Reading a binder against the edge of a pentapeptide repeat protein

The surface this binder covers is a small patch near the start of its target's chain, where a short strand is framed by loops. It mixes a few greasy side chains with many acidic ones and a good deal of exposed backbone. The target is a pentapeptide repeat-containing protein from Bacillales, and the binder is a minibinder of 71 residues. Every structure and every effect on binding described here comes from computation; none has been measured.

The target's sequence is: MEDAVFDGANLNEAIFDKSDLRGASFKECTLDNAKIWMCNVSGISFDNLTLKGAKFDYSDLKDASFRNAFLINVSFKSELKKVIFDGATMEKVTYAILKGNKANLDHVKVI
The starting binder's sequence is: LSKALQKEYKDRLKAAGAEVEIEIKIDEEKKTADIKMDLITKSGKSIILPVTAPLANAEKILDLFERQAKS

Structure prediction before any mutation:
């Protein structure tokens, strides 16, 4: 059972600190410059979103998905081993940082 | 309409033990809700919005935050 809580929302500049966001839906939302800090977002789909300046730091991202997302100036200071990036587009510096942080980037596009 | 929703959820969040400031503005023509919120739960979770969401989703968004306050 999914909650359609944030679908279609403008969450630009929102701040979530120490929050459990499991079960929330972010379909067709914007998160530009949003800060997700020490949050549980495990299993959440951010598929197909354009994320500019967002931060997903110190957060539980296990099984979270960024399939086909467009990642511009995004921070991922979190464990990335089980995060899905298939089809995502990202900048070269972002790619290098995520690769060094053990992300699976086999099927991403670098710009 | 926006003041009734604002008071209802402020009261519910405070009853859950949260410290909250909340303002809700509804745009009837666009069918959107602007929610400005500064929420600190008794467990130390912090949520600071702005958010602009479809009006149909406003209560679901506020219900999520009530769940945060109760957990």
């Amino acid at each position: 059972m999914e909650d359609a809580v944030f679908d279609g929302a403008n969450l630009n500049e929102a701040i979530f600190d120490k929050s459990d966001l499991r079960g929330a839906s972010f379909k067709e939302c914007t998160l530009d410059n949003a800060k997700i800090w020490m949050c549980n977002v495990s299993g959440i789909s951010f598929d197909n979103l354009t994320l500019k300046g967002a931060k997903f730091d110190y957060s539980d991202l296990k099984d979270a998905s960024f399939r086909n997302a467009f990642l511009i100036n995004v921070s991922f200071k979190s464990e990335l081993k089980k995060v899905i990036f298939d089809g995502a587009t990202m900048e070269k510096v972002t790619y290098a940082i995520l690769k060094g942080n053990k992300a699976n980037l086999d099927h991403v596009k670098v710009i | 309409l926006s003041k009734a929703l604002q008071k209802e959820y402020k009261d519910r969040l405070k009853a859950a033990g949260a410290e909250v400031e909340i303002e809700i503005k509804i745009d009837e023509e666009k069918k959107t809700a602007d929610i400005k919120m500064d929420l600190i739960t008794k467990s130390g979770k912090s949520i600071i919005l702005p958010v602009t969401a479809p009006l149909a989703n406003a209560e679901k968004i506020l219900d999520l935050f009530e769940r945060q306050a109760k957990s």

On the target, the strand is Ile15 to Asp17, and the loops run from Glu2 to Ala14 and from Lys18 to Leu21. The binder meets them with two elements. Its third strand, around residues 45 to 54, lies along the target's strand, and the backbones of Ser46, Ile48 and Thr52 hydrogen-bond to the backbones of the target's Asp17, Ile15 and Asn10. Its second helix, around residues 57 to 68, sets Ile61, Leu64 and Phe65 against the target's Val5 and Phe6, while Arg67 forms a salt bridge with the target's Asp3 and the side chain of Gln68 hydrogen-bonds to the backbone of the target's Asp20.

Each round alters the parent, the best design so far. A change that is predicted to improve on the parent is kept and becomes part of the next one; otherwise the parent stands.

Ile61 sits mid-helix, against the target's Val5 and Phe6. What does an aromatic ring with a hydroxyl do there, in the change Ile61 to Tyr? Predicted affinity is lower. The model cannot place the new complex with confidence, so there are no new contacts to read. One inference is that the bulkier, more polar Tyr suits this greasy spot less well than Ile.

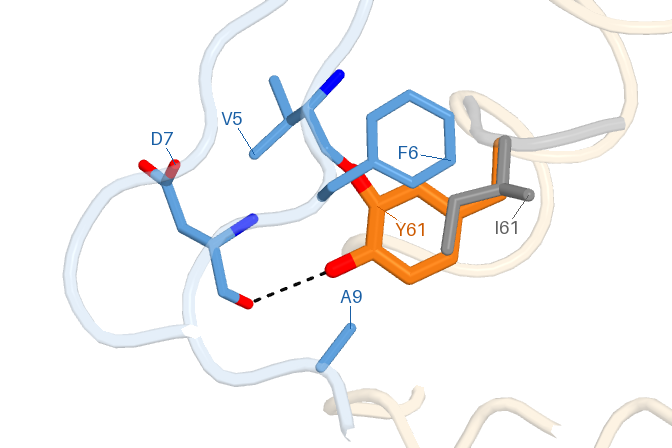
Ile61 to Tyr on the binder, with the old side chain in gray, the new one in orange and the target's Val5, Phe6, Asp7 and Ala9 in blue. Dashes in these pictures mark polar contacts in a single prediction; the text follows the consensus of the predictions, so the two can differ.

Now take two helix positions together: Ala56 to Glu, which has no steady contact with the target, and Leu64 to Phe, which lies on the target's Val5 and Phe6. How does the pair fare? It is expected to enhance affinity, and both changes join the parent. Phe64 keeps both of Leu64's contacts and adds the target's Leu21. The wider aromatic face probably helps, but Glu56 came along too, so the credit cannot be assigned.

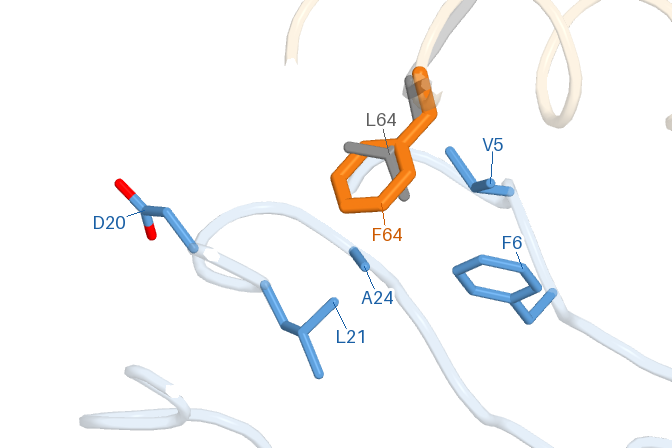
Leu64 to Phe on the binder, with the target's Val5, Phe6, Asp20, Leu21 and Ala24.

Pro50, on the third strand, lies lightly along the target's loop from Asn10 to Ala14, and Lys60, on the helix, brushes the target's Asp3 and Val5. What if they change together, Pro50 to Asn and Lys60 to Val? The pair is predicted to be strongly harmful. With no trustworthy placement for the new complex, the contacts cannot say which change matters more. Val60 does give up a positive charge near an acidic residue, which may contribute.

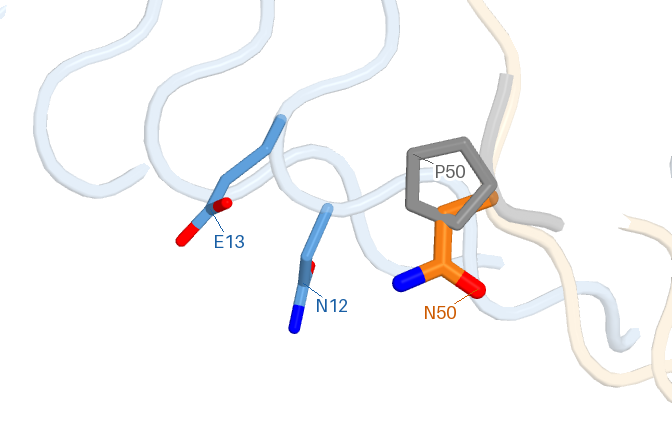
Pro50 to Asn on the binder, with the target's Asn12 and Glu13.

Leu49, on the same strand, sits loosely near the target's Leu11, Ala14 and Phe16. Could it carry a charge instead, as in Leu49 to Glu? Predicted affinity is far lower, and again the modelled complex is too uncertain to read. The likely reason is that a negative charge is a poor match for three nonpolar neighbors.

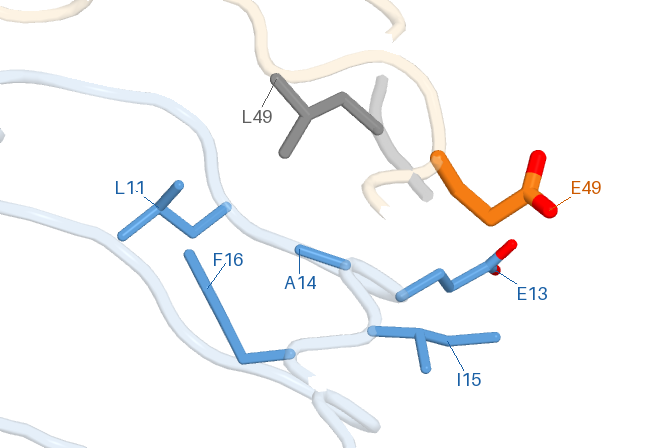
Leu49 to Glu on the binder, with the target's Leu11, Glu13, Ala14, Ile15 and Phe16.

Back to Pro50, this time alone: what does Pro50 to Tyr do? It is expected to reduce affinity. Tyr50 touches the same loop residues, Asn10 to Ala14, just as lightly as Pro50 did, so the larger ring gains nothing visible. Elsewhere, the binder's Ile47 no longer rests on the target's Phe16. That lost greasy contact may be part of the cost.

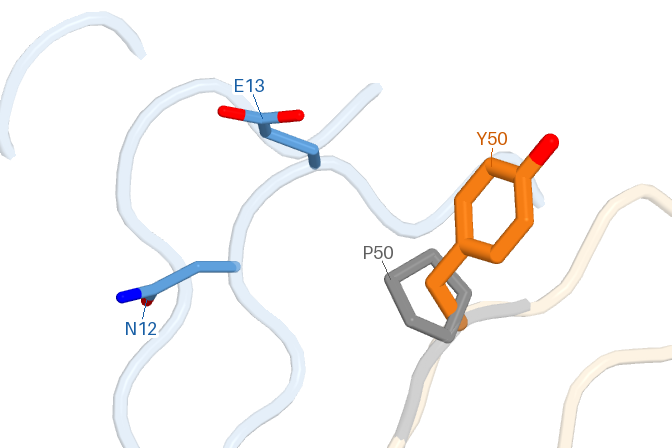
Pro50 to Tyr on the binder, with the target's Asn12 and Glu13.

Some positions never meet the target. Leu1, in the loop at the start of the binder, is one. Does Leu1 to Asp matter at all? Predicted affinity is higher, and Asp1 enters the parent. The contacts do not explain it: neither residue reaches the target, and the one difference at the interface is that Gln68 no longer packs against the target's Asp20.

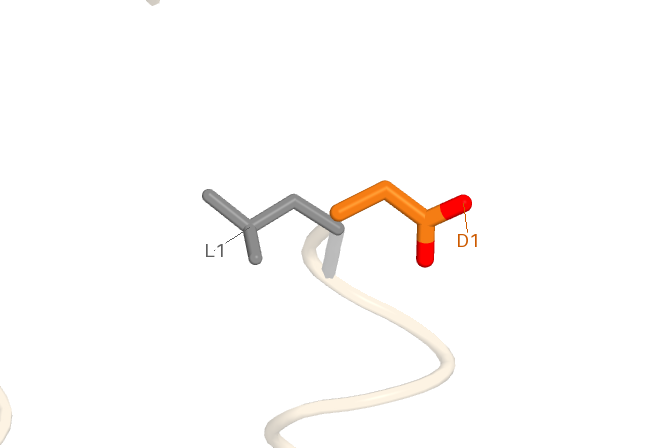
Leu1 to Asp on the binder, with no target residue close enough to be drawn.

Pro54, at the end of the third strand, rests on the target's Gly8, while Lys60 lies near Ala4 and Val5. What follows from changing Pro54 to Phe and Lys60 to Arg in one round? Predicted affinity drops a long way. The pose is not reliable enough to compare contacts. Since Arg60 keeps the positive charge, the bulky Phe54 beside small Gly8 is the more likely suspect, though nothing here separates the two.

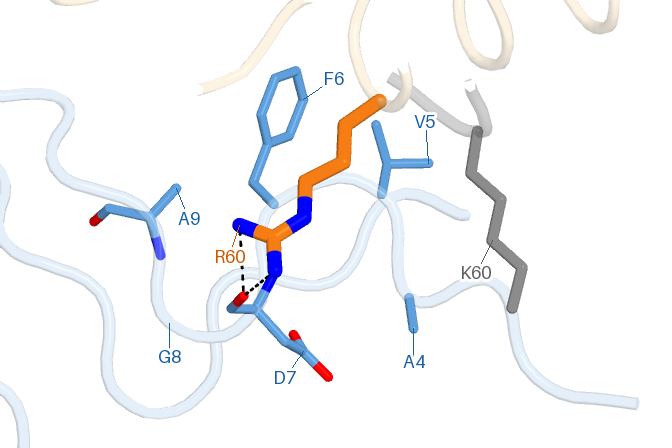
Lys60 to Arg on the binder, with the target's Ala4, Val5, Phe6, Asp7, Gly8 and Ala9.

Next, Thr52 to Ile on the strand is paired with Phe64 to Pro on the helix. Thr52 holds the target's Asn10 through its backbone, and Phe64 now spans the target's Val5, Phe6, Leu21 and Ala24. Can the interface absorb both? The pair is predicted to be very harmful. Ile52 keeps the backbone hydrogen bond, but Pro64 touches only Glu2 and Ala4, and Ile61 loses Val5. Proline tends to disrupt helices, which may be why the contacts shift, although Ile52 cannot be cleared.

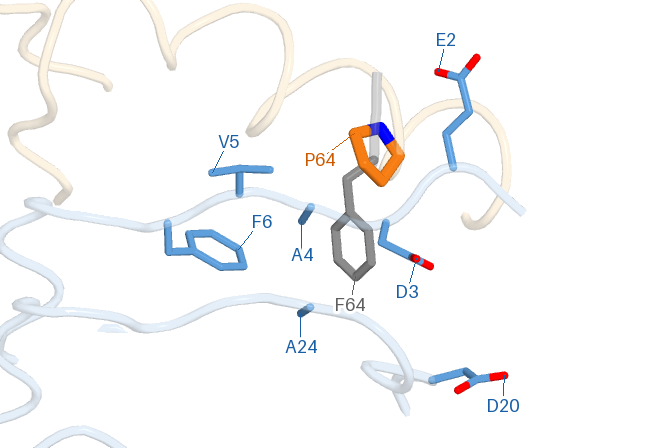
Phe64 to Pro on the binder, with the target's Glu2, Asp3, Ala4, Val5, Phe6, Asp20 and Ala24.

If Phe works at position 64, would a still larger aromatic do as well? The change is Phe64 to Trp, on its own. It is expected to reduce affinity. Trp64 stays on the target's Val5, Phe6 and Leu21, and swaps Ala24 for Phe16. With so much contact kept, the count of neighbors does not explain the loss; the extra bulk may simply fit less comfortably.

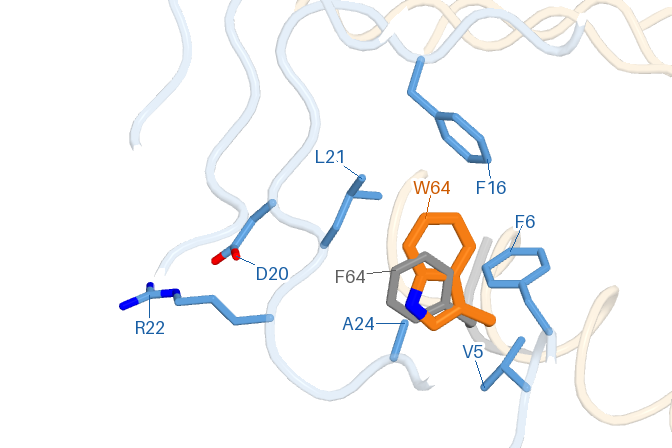
Phe64 to Trp on the binder, with the target's Val5, Phe6, Phe16, Asp20, Leu21, Arg22 and Ala24.

Val51 packs against the target's Leu11 from the third strand, and Pro54 covers Gly8. What do Val51 to Ile and Pro54 to Thr do together? Predicted affinity is much lower. On paper Ile51 gains, reaching Phe6 and Phe16 as well as Leu11. Thr54, however, moves from Gly8 to Asn10, and the binder's Phe65 loses Phe16. The greasy contact may only have been moved from one binder residue to another, and the two changes cannot be told apart.

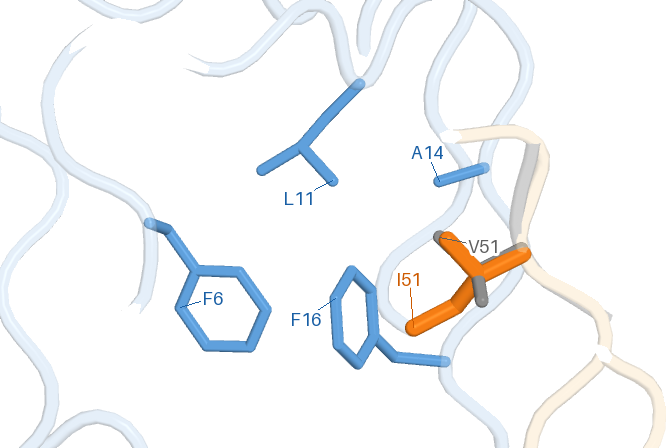
Val51 to Ile on the binder, with the old binder laid onto the new pose and the target's Phe6, Leu11, Ala14 and Phe16.

At the far end of the helix, Arg67 pairs with the target's Asp3 and Gln68 holds the backbone of Asp20. What becomes of this polar corner after Arg67 to Tyr and Gln68 to Phe? The pair is predicted to be severely harmful. Tyr67 makes no steady contact, Phe68 leans on the target's Ser19 instead, and Phe65 loses Phe16. The plainest inference is that a salt bridge and a hydrogen bond disappear, and rings do not replace them.

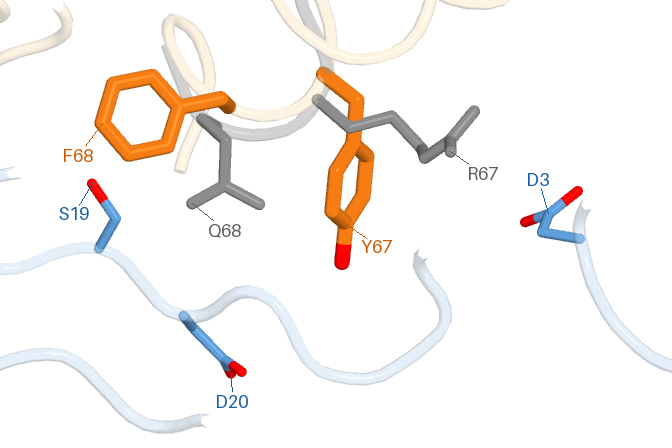
Gln68 to Phe and Arg67 to Tyr on the binder, with the target's Asp3, Ser19 and Asp20.

Arg67 can also be tested by itself. How does Arg67 to Leu compare? Predicted affinity is lower, though the drop is smaller than for the double change. Leu67 has no steady partner on the target. It carries no charge, so it cannot form the salt bridge with Asp3, and that is the likely reason.

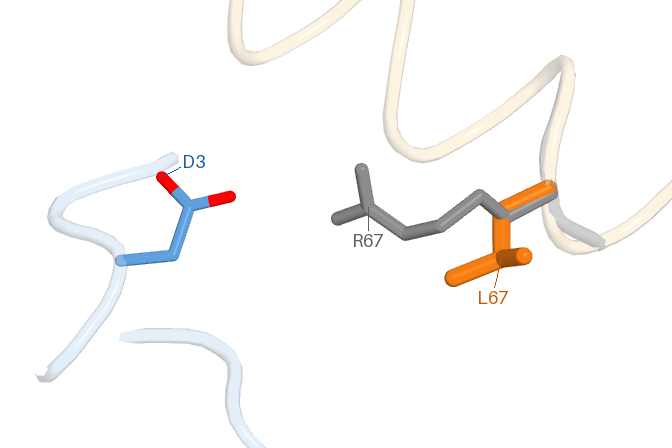
Arg67 to Leu on the binder, with the target's Asp3.

Returning to the strand, what if the small greasy side chain at position 51 becomes a polar ring, Val51 to His? Predicted affinity is far lower. His51 still packs on the target's Leu11, so the contact itself survives. Its chemistry does not: a polar ring is probably a weaker partner for Leu11 than a nonpolar chain.

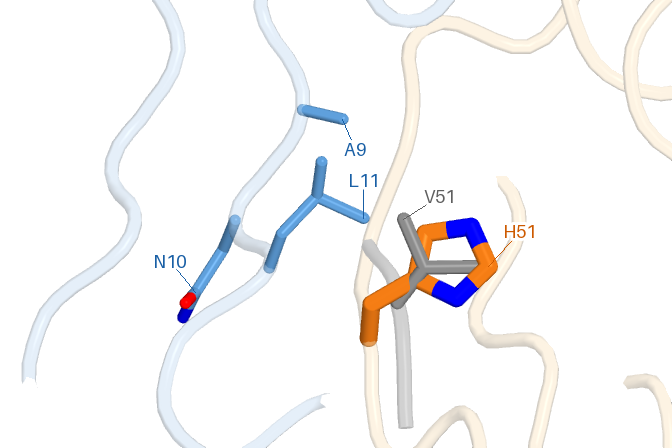
Val51 to His on the binder, with the target's Ala9, Asn10 and Leu11.

Lys45, at the start of the strand, lies on the target's Lys18 and Ser19. How does Lys45 to Tyr perform alongside Phe64 to Val? The pair is expected to reduce affinity greatly. Tyr45 keeps Lys18 but loses Ser19. Val64 leaves all four of Phe64's partners and touches only the target's Met1. The short Val probably cannot cover what Phe covered, though Tyr45 may share the blame.

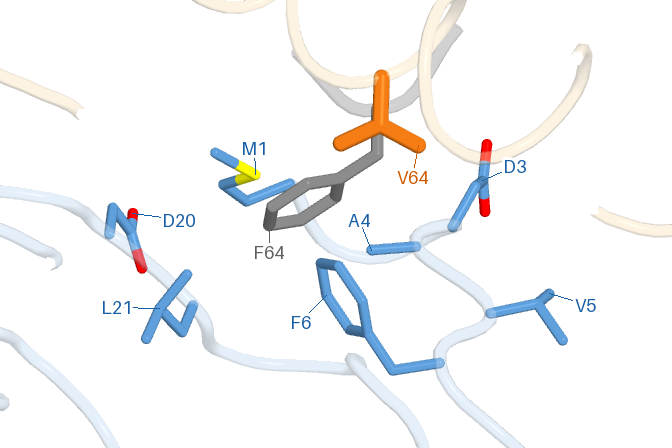
Phe64 to Val on the binder, with the target's Met1, Asp3, Ala4, Val5, Phe6, Asp20 and Leu21.

Could a larger aromatic serve at position 61? Here Ile61 to Trp comes with Ser46 to Gly, at a strand position whose backbone bonds to the target's Asp17. Predicted affinity is lower. Gly46 keeps that backbone bond but no longer packs on Asp17. Trp61 keeps Val5 and Phe6, adds Ala9, and hydrogen-bonds to the backbone of Val5; Pro50 gains Glu13, while Phe65 loses Phe16. Most of these contacts look like gains, so they do not explain the result.

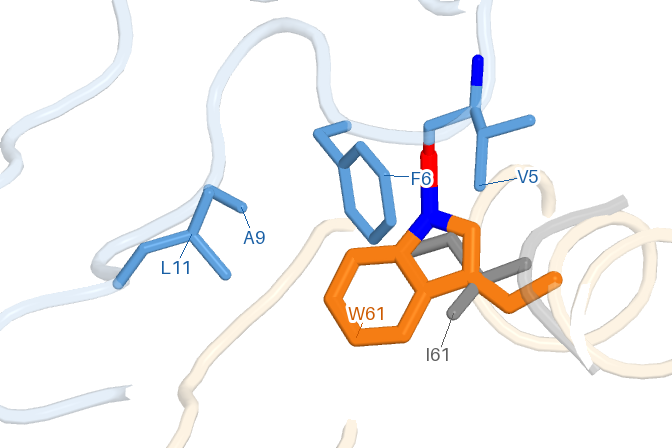
Ile61 to Trp on the binder, with the target's Val5, Phe6, Ala9 and Leu11.

What about a small polar side chain at the same place, Ile61 to Asn? This too is predicted to be harmful. Asn61 hydrogen-bonds to the backbone of the target's Val5 but no longer packs on Val5 or Phe6, and Phe65 again loses Phe16. One polar bond probably does not repay the greasy contact given up.

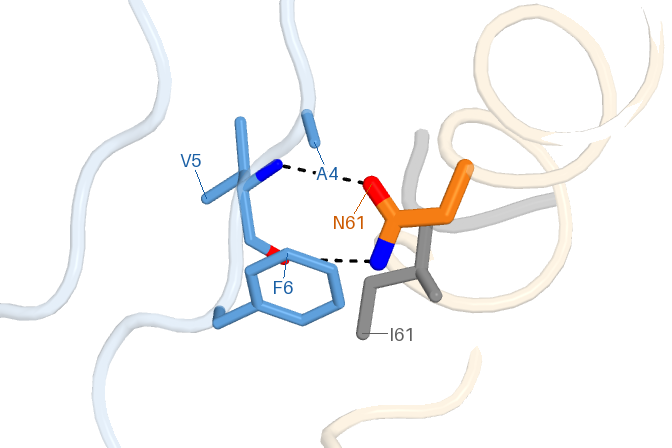
Ile61 to Asn on the binder, with the target's Ala4, Val5 and Phe6.

Ile40, on the second strand, does not touch the target; Pro54 still rests on Gly8. What happens with Ile40 to Thr and Pro54 to Lys? The pair is predicted to be helpful, and both changes enter the parent. The contacts are mixed. Lys54 leaves Gly8 and lies lightly near Asp7, Asn57 trades its hydrogen bond to Asp7's backbone for packing on Val5, and Phe64 trades Val5 for Ala4. Phe65 loses Phe16, and the binder's Asp63 comes near the target's Glu2, a like charge. A positive Lys near the acidic Asp7 may help, but Thr40 could matter as well.

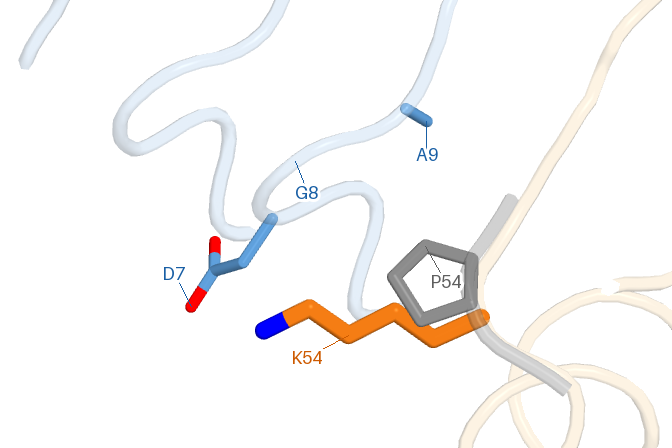
Pro54 to Lys on the binder, with the target's Asp7, Gly8 and Ala9.

Gln68 holds the backbone of the target's Asp20 through its side chain. Is the chemically similar but shorter Gln68 to Asn an even trade? Predicted affinity is lower. The hydrogen bond is still there in the model, so its presence alone does not account for the loss; the shorter side chain may hold it less well.

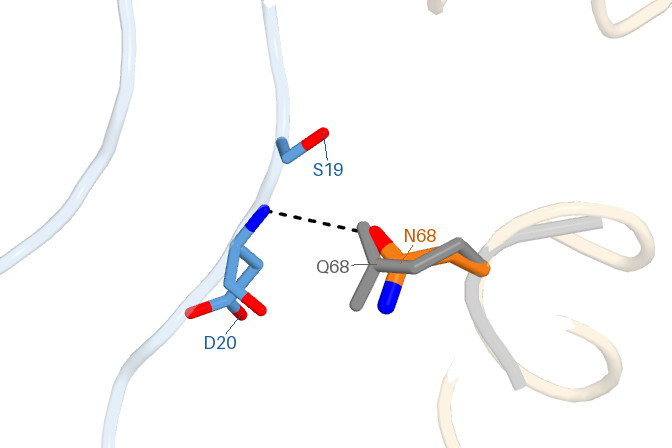
Gln68 to Asn on the binder, with the target's Ser19 and Asp20.

Position 51 comes up once more, now with a long, flexible, nonpolar side chain: what does Val51 to Met do? It is expected to enhance affinity, and Met51 joins the parent. It keeps the target's Leu11 and adds Phe6, and Asp63 is no longer close to Glu2. The extra greasy reach is the likely reason.

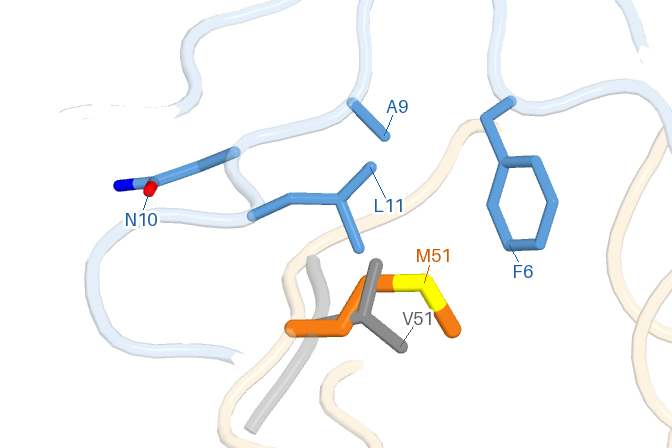
Val51 to Met on the binder, with the target's Phe6, Ala9, Asn10 and Leu11.

This last parent is the best design of all, and its predicted affinity is far higher than the starting binder's. It carries six changes: Leu1 to Asp, Ile40 to Thr, Val51 to Met, Pro54 to Lys, Ala56 to Glu and Leu64 to Phe.

The best design's sequence is: DSKALQKEYKDRLKAAGAEVEIEIKIDEEKKTADIKMDLTTKSGKSIILPMTAKLENAEKILDFFERQAKS

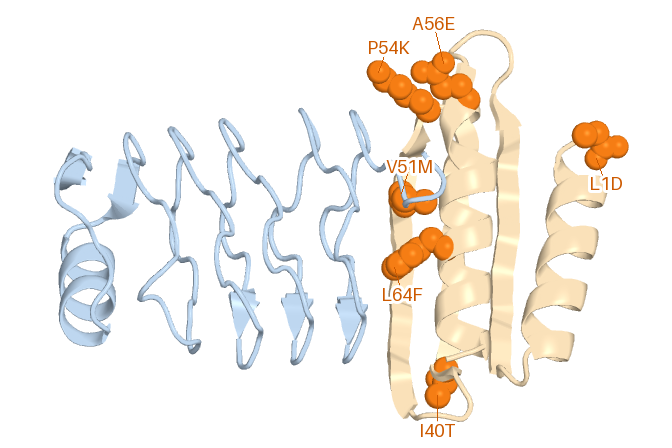
The whole final complex, with the target in pale blue, the binder in pale orange and the side chains that differ from the start as orange spheres.

What, then, does this target want from a binder? The predictions favor a strand whose backbone pairs with the target's Asn10, Ile15 and Asp17, and a helix that lays greasy side chains over Val5 and Phe6. Within that helix, position 61 favors Ile: Tyr and Asn each do worse alone, as does Trp alongside a second change. Position 64 favors Phe. Trp is worse by itself, and Pro and Val fare badly in pairs.

On the strand, position 51 favors a flexible nonpolar chain such as Met. His is poor there, and Ile is unproven, because it was tried only together with Thr54. Position 49 should stay nonpolar, since Glu costs a great deal. Pro50 is best kept over Tyr, with Asn in doubt because it came with another change. Lys54 looks promising near Asp7, but it arrived with Thr40.

At the helix end, the predictions favor keeping Arg67 near the acidic start of the target, where it finally hydrogen-bonds to the backbone of Glu2, and Gln68 at full length on the backbone of Asp20. What to avoid is a polar or charged group facing the greasy patch, or the loss of the polar groups at this end. Finally, positions that never touch the target can still shift the prediction, as Asp1 does, for reasons the contacts do not show.